# Reading a nanobody interface with a HEPN domain protein

The target is a HEPN domain-containing protein from unclassified Candidatus Bathyarchaeota, possibly just one domain of it.

Target sequence: MIGCVVLAGVREHLKSAGEFFEAGVEHYDKGRRSGSSMLMREGCEKVFHAYTEAVSALVQKKGFPEPGSHAERRRALDKLRERKLAKIGDEAFLYLHSYAYYGGEIFPEVDKCLKDVDEAIRYVNRKIGKTP

Starting nanobody (VHH): QVQLVESGGGLVQPGGSLRLSCAASGSISEFDVVGWYRQAPGEQRESVASMTSSSVTLYADSVKGRFTISRDNAKNTVALQMNSLKPEDTAVYYCHAFREYRGRTYQYWGQGTQVTVSS

In silico complex, binder last:
């Protein structure tokens, strides 16, 4: 029972990560084309949540409880020695979540953050053994 | 309730330096981002410098190379060293902290400290 619930949770997180990422990039790109700050900011927040969903899948697969905060996510990744994933997380938190979504300031580094989160999701999928 | 209190503002000549300090009533190690914003009369508040808990920093282009953000978790302070000050740096400077916890976002602002750069 518990093992089945954990595996279902990991699969749901991976699915959500993909859905958030696709929707986030779509909103961001549409906002850029139309000049809509609101759409760009919503896109950034969705991409940030794609990252957090991917990390939730990985840490739960490795036996950690689901992180309830950015600090908890960082600590779990540090214990798993996932330095690159943790660095991507800090940059996404700063540029996508804090500045873009809540601050309304979209820096050029957002473009790199979007690519890095895509890489992070692909990496997590490979790490968990889920292939297309 | 976390409170942020700025100090170190004042009047300074162009080319001069000031060091702003922000004291927090709680533990600053619990914040995901700490930083400084500024607002000149008639303008929107703008970011100046920020730092994550892992010391990733961001500076506005207008202050890069002149300003340095730092923090002391043991003293619960965040500092902004401002060098080579220009009249355009004149503003009220606000300490800011950002924390995400259990899906909720918390932001804290100081009351501000005035910096005036004038000949």
């Amino acid at each position: 029972m518990i093992g089945c619930v954990v595996l279902a949770g990991v699969r749901e997180h991976l699915k959500s990560a993909g859905e958030f990422f696709e929707a986030g990039v779509e909103h961001y790109d549409k906002g850029r084309r139309s000049g809509s700050s609101m759409l760009m900011r919503e896109g950034c927040e969705k991409v940030f949540h794609a990252y957090t969903e991917a990390v939730s899948a990985l840490v739960q697969k490795k036996g950690f409880p689901e992180p309830g905060s950015h600090a908890e996510r960082r600590r779990a990744l540090d214990k798993l020695r996932e330095r690159k994933l943790a660095k991507i997380g800090d940059e996404a938190f700063l540029y996508l979540h804090s500045y873009a979504y809540y601050g309304g300031e979209i820096f050029p580094e957002v473009d790199k953050c979007l690519k890095d989160v895509d890489e992070a999701i692909r990496y997590v999928n490979r790490k968990i053994g889920k292939t297309p | 309730q976390v409170q942020l209190v700025e100090s170190g503002g004042g009047l300074v000549q162009p080319g001069g330096s000031l060091r702003l300090s922000c004291a927090a009533s709680g533990s600053i190690s619990e914040f995901d981002v700490v930083g400084w914003y500024r607002q000149a009369p008639g303008e929107q508040r703008e970011s100046v410098a920020s730092m994550t808990s892992s010391s990733v920093t961001l500076y506005a282009d207008s202050v890069k190379g002149r300003f340095t953000i730092s923090r002391d978790n043991a003293k619960n302070t965040v500092a902004l060293q401002m060098n080579s000050l220009k009249p355009e740096d004149t503003a009220v400077y606000y300490c800011h902290a950002f924390r995400e916890y259990r899906g909720r976002t918390y932001q804290y602002w100081g009351q501000g400290t005035q910096v005036t750069v004038s000949s």

The target site combines helical residues, including F93, L94, Y95, H97, Y99 and Y102, with loops bearing G68, S69, E105 and F107. The nanobody approaches with all three binding loops (CDRs) and part of its framework. Numbering is sequential along each chain, not an antibody scheme.

All structures and binding changes here are computed, not measured in the lab. Each candidate adds nanobody mutations to the template, the best design so far, and is compared with it.

## L58->I and E100->K

What happens with a leucine isomer in CDR2 and a charge reversal in CDR3?

Result: The pair is predicted to weaken binding greatly, and no reliable pose emerges. In the template, E100 forms a salt bridge with target R73, which lysine could repel. L58 rests on target L94, Y95, Y99 and F107, so its reshaping may also matter.

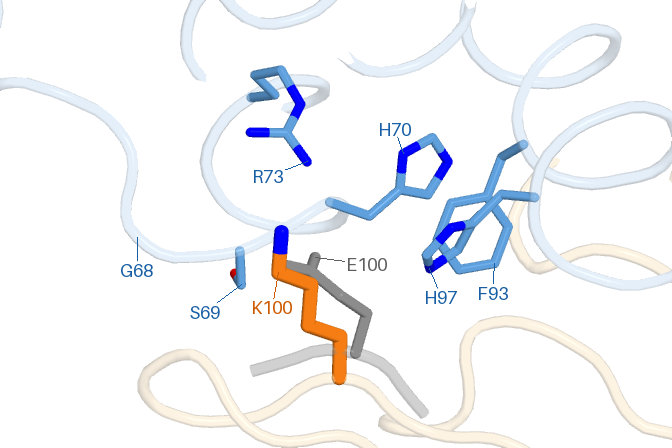
E100->K overlaid on the template's pose near target H70, R73 and F93, with old side chains gray, new ones orange and target residues blue. Dashes in these pictures mark polar contacts in a single prediction; the text counts only contacts that most of the models share.

## L58->I and E100->W

What if the same CDR2 mutation accompanies a large aromatic?

Result: This is computed to be highly unfavorable, with placement uncertain. Tryptophan cannot replace E100's salt bridge and may crowd the target's S69 and F93, though I58 could share the blame.

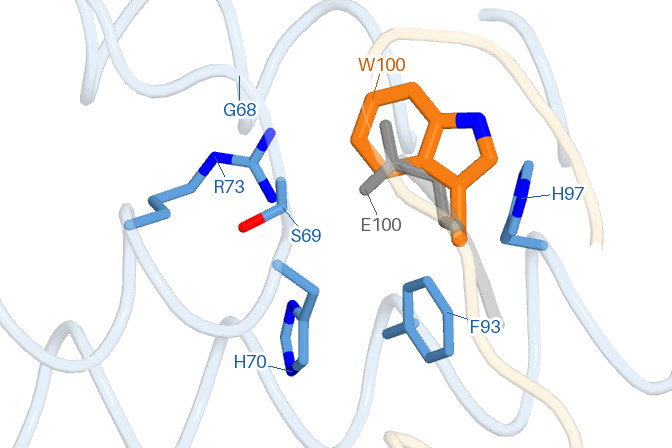
E100->W near target S69, H70, R73 and F93.

## F98->L, E100->F and Y101->K

How does CDR3 fare with its aromatics rearranged and a lysine added?

Result: Predicted binding weakens sharply, leaving no dependable pose. The candidate removes both E100's acid and the F98 ring that lies against target F93, H97, S98 and Y102. Either loss could be costly.

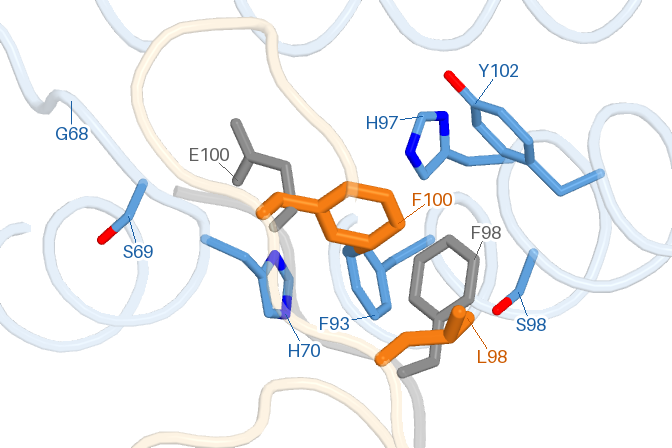
E100->F and F98->L beside target F93, H97 and Y102.

## T52->N, E100->G and Y101->L

Does a trimmed CDR3 suit the site, alongside an amide in CDR2?

Result: The combination is computed to be very unfavorable, and its position is unresolved. Glycine gives up E100's side-chain contacts and may loosen the loop, while asparagine could fit target L94 less well than T52 does.

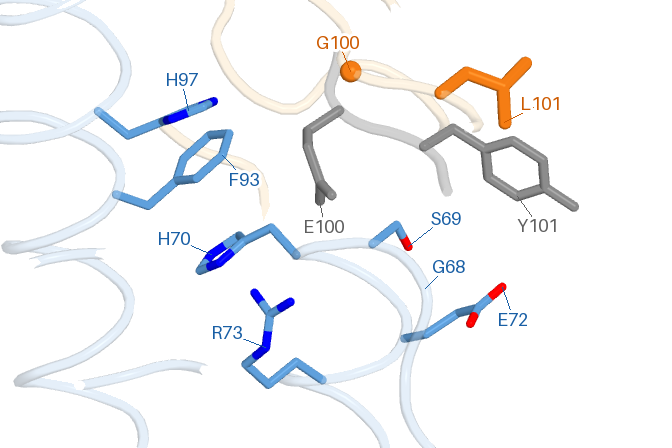
E100->G and Y101->L near target S69, E72 and R73.

## S53->Q, E100->I and Y101->N

What about two amides and a branched hydrophobic residue?

Result: A large weakening of binding is predicted, without a trustworthy pose. S53 and Y101 only graze the target in the template, making the lost acid at 100 a plausible but unisolated cause.

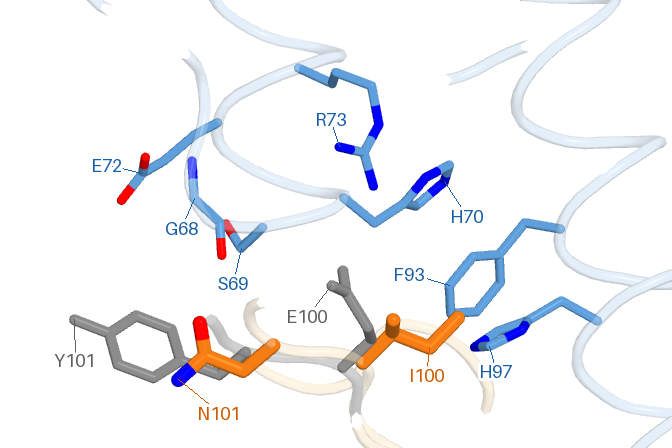
E100->I and Y101->N overlaid on the template's pose near target S69, E72 and R73.

## E100->D and T105->V

What follows from shortening the acid and replacing a CDR3 hydroxyl with a methyl?

Result: The pair is predicted to strengthen binding and becomes the template. Where E100 reached target R73 and the H70 backbone, D100 hydrogen-bonds to H97 and stays against F93. V105 loses threonine's hydrogen bond to target Y102 but keeps the packing, and nanobody R102 gains a salt bridge with target E72. The loop may sit better, though neither mutation earns credit alone.

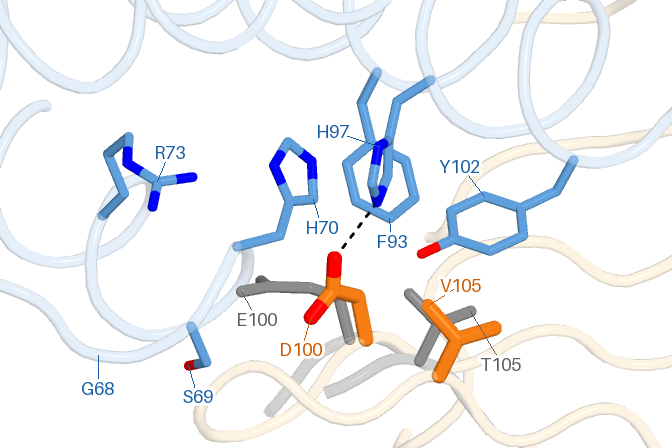
E100->D and T105->V with target R73, F93, H97 and Y102.

## V56->A

How does a smaller side chain in CDR2 fare?

Result: It is computed to be favorable and joins the template. V56 only brushed the target, whereas A56 nestles against D90 and E91 and hydrogen-bonds to D90 through its backbone. Nanobody T52, Y37 and the T57 backbone gain hydrogen bonds to target D90, Y99 and Y95, respectively. Less bulk probably lets CDR2 settle closer.

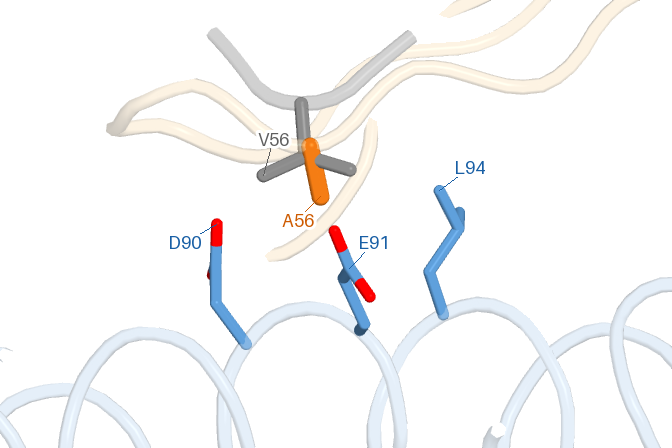
V56->A beside target D90, E91 and L94.

## V33->I

What does one extra carbon in CDR1 do?

Result: The mutation is predicted to weaken binding substantially. Like valine, I33 touches target F93 and L94, but nanobody T52 loses its hydrogen bond to target D90, and Y37 and S50 lose contacts with target Y99. The added bulk may shift the binding face.

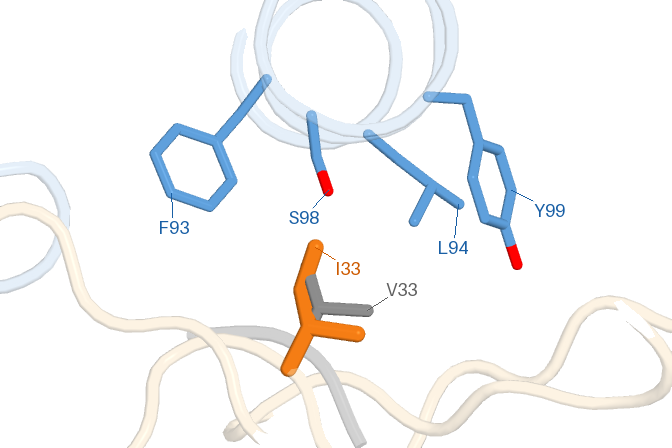
V33->I against target F93 and L94.

## Y101->R

Can arginine stand in for this CDR3 tyrosine?

Result: The swap is computed to be strongly unfavorable. Both residues rest on target S69, so local contacts do not explain it. Farther away, nanobody Y37 and S50 lose their packing on target Y99, suggesting an indirect shift.

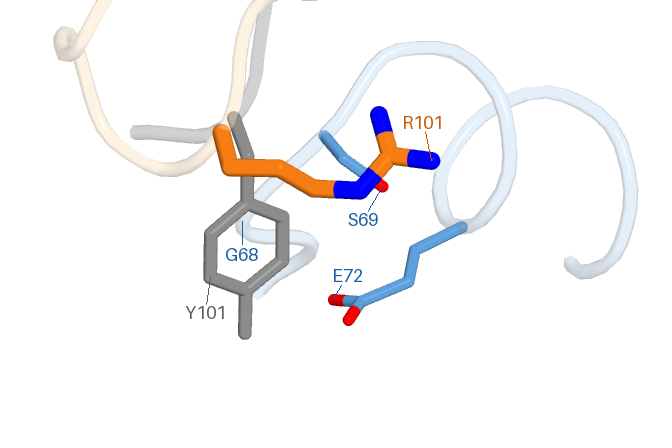
Y101->R near target G68, S69 and E72.

## D100->E and V105->T

What if these CDR3 positions revert while A56 stays?

Result: Predicted binding weakens greatly, and the pose becomes uncertain. The reversal removes D100, which bonds to target H97, and supports the value of D100 and V105 as a pair. It is unclear why residues that permit a pose in the starting design fail to here.

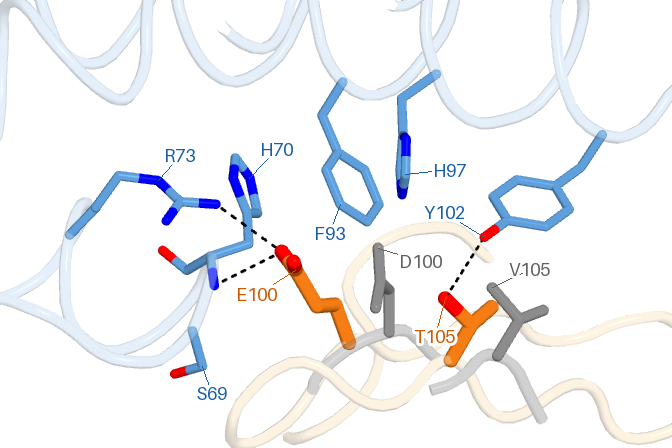
D100->E and V105->T near target R73, H97 and Y102.

## E30->S, F31->I and V34->M

How does the design respond to remodeling CDR1?

Result: The trio is computed to be favorable and is carried forward. None of these positions steadily touches the target before or after, and nanobody Y37 even loses its hydrogen bond to target Y99. Contacts do not explain the gain, which might reflect loop shape.

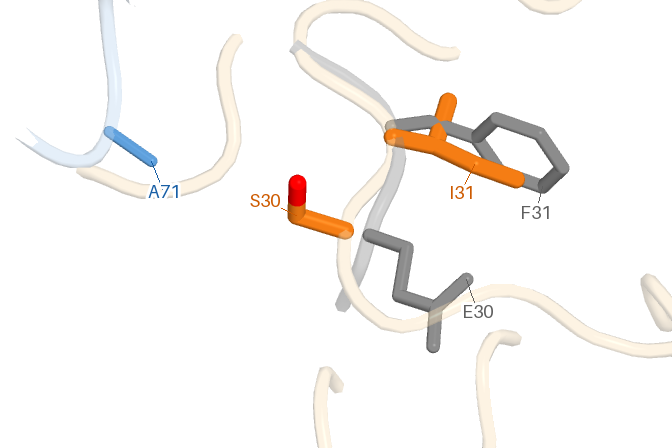
E30->S and F31->I with target A71.

## S50->I, A56->W and L58->W

What does a bulkier, more hydrophobic CDR2 bring?

Result: Binding is predicted to weaken markedly. I50 cannot make serine's hydrogen bond to target Y99, W56 loses alanine's hold on target D90, and W58 leaves target L94 and Y99 while bonding to E109. Nanobody T52 and T57 also lose hydrogen bonds, suggesting that the combined bulk displaces CDR2.

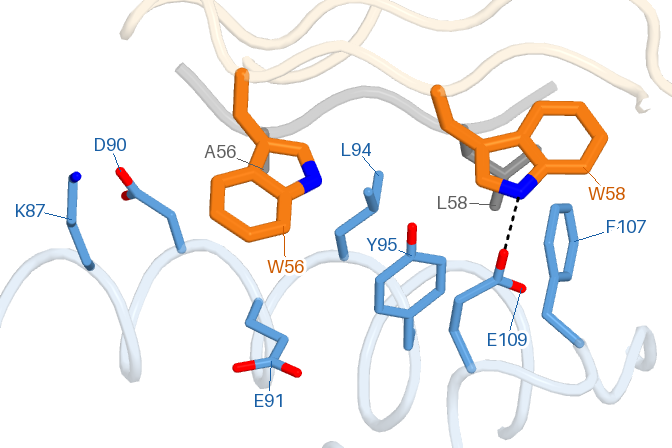
L58->W and A56->W near target D90, E91, Y95 and E109.

## S50->Q

Does a longer polar residue suit this CDR2 position?

Result: Glutamine is computed to be very unfavorable. It retains serine's packing and hydrogen bond with target Y99, but nanobody A56 loses its bond to target D90 and its packing on E91. The extra length may push CDR2 outward.

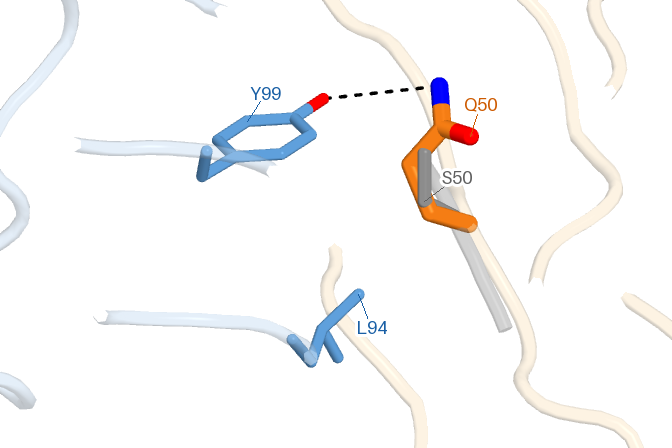
S50->Q beside target L94 and Y99.

## L58->H

What happens when a polar ring replaces this CDR2 leucine?

Result: Predicted binding is essentially unchanged, so L58 stays. H58 keeps touching target Y95, Y99 and F107 and adds a hydrogen bond to Y95. That may offset the lost contact with target L94 and the loss of nanobody K64's salt bridge to target E109.

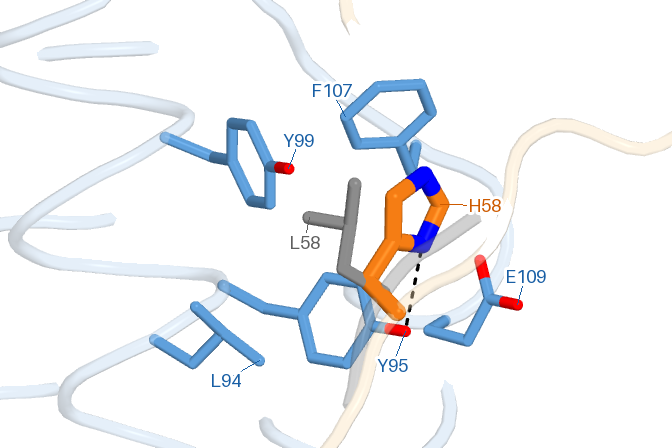
L58->H among target L94, Y95, Y99 and F107.

## S50->M, S54->W and A56->K

How do two large hydrophobic residues and a positive charge fare in CDR2?

Result: Together they are predicted to weaken binding severely. W54 spreads over target H70, R74, D90 and F93, and K56 forms a salt bridge with target E91. However, hydrogen bonds from nanobody positions 50, 52, 54 and 56 disappear. The new contacts apparently cannot replace that close polar fit.

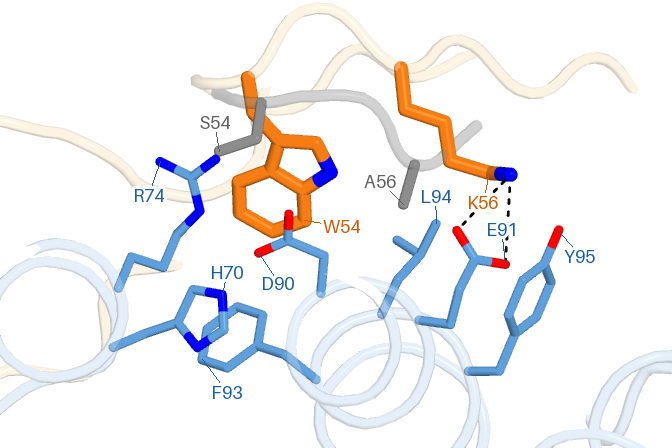
A56->K and S54->W near target R74, D90, E91 and F93.

## S30->F and Y101->H

What comes of adding a ring to CDR1 and shrinking one in CDR3?

Result: The pair is computed to be roughly neutral and is not kept. F30 reaches target A71, which serine did not, while H101 gives up tyrosine's contact with target S69 and just skims G68. These effects may cancel, or both may be minor.

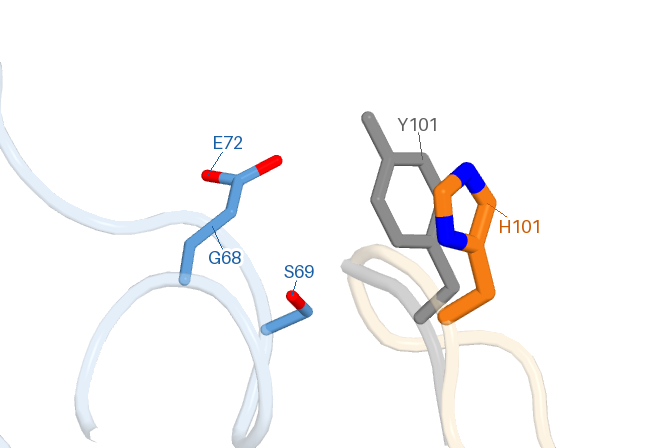
Y101->H near target G68, S69 and E72.

## T57->I

Does this CDR2 position need its hydroxyl?

Result: Predicted binding hardly changes, and the template keeps T57. Both residues hydrogen-bond to target Y95 through their backbone, which probably explains the tolerance. New bonds from nanobody S54 and S55 to target D90 bring no evident benefit.

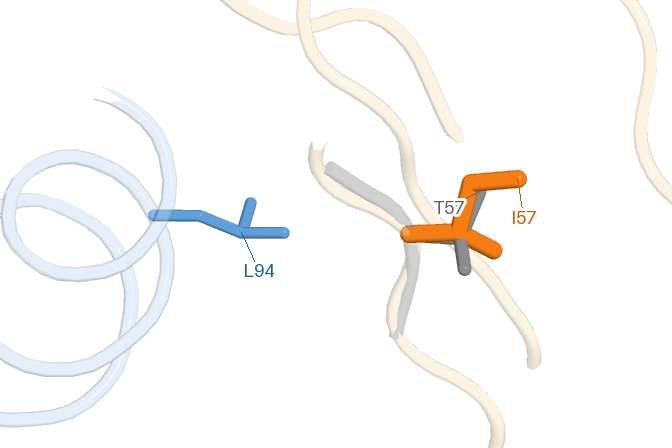
T57->I near target L94.

## What this target wants

The best design carries E30->S, F31->I, V34->M, V56->A, E100->D and T105->V. It has a confidently modeled interface and is predicted to bind far more strongly than the starting nanobody.

Final sequence: QVQLVESGGGLVQPGGSLRLSCAASGSISSIDVMGWYRQAPGEQRESVASMTSSSATLYADSVKGRFTISRDNAKNTVALQMNSLKPEDTAVYYCHAFRDYRGRVYQYWGQGTQVTVSS

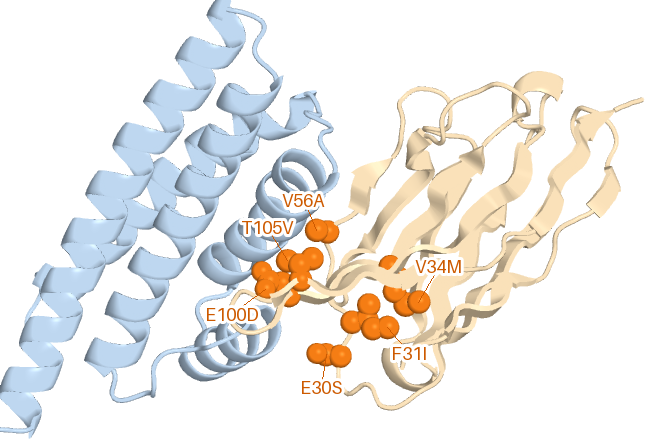
The final complex, with the target pale blue, the nanobody pale orange and side chains that differ from the start as orange spheres.

The predictions favor covering the target's hydrophobic and aromatic patch with well-fitted nanobody side chains: V33 on F93 and L94, F98 on F93 and Y102, and leucine or histidine at 58 against Y95, Y99 and F107.

They also favor a compact CDR2, with nanobody S50 bonding to target Y99, and T52 and a small A56 close to target D90. In CDR3, the preferred pairing is D100, bonding to target H97, with V105 on target Y102. Nanobody R102 and K64 supply positive charges for target E72 and E109.

The predictions discourage enlarging nanobody positions 33 or 50, placing arginine at 101, and loading CDR2 with bulky residues. Every candidate lacking an acid at 100 also fares poorly, although each carries other mutations. New contacts appear to be worth little when they disturb the fit around target D90 and Y99.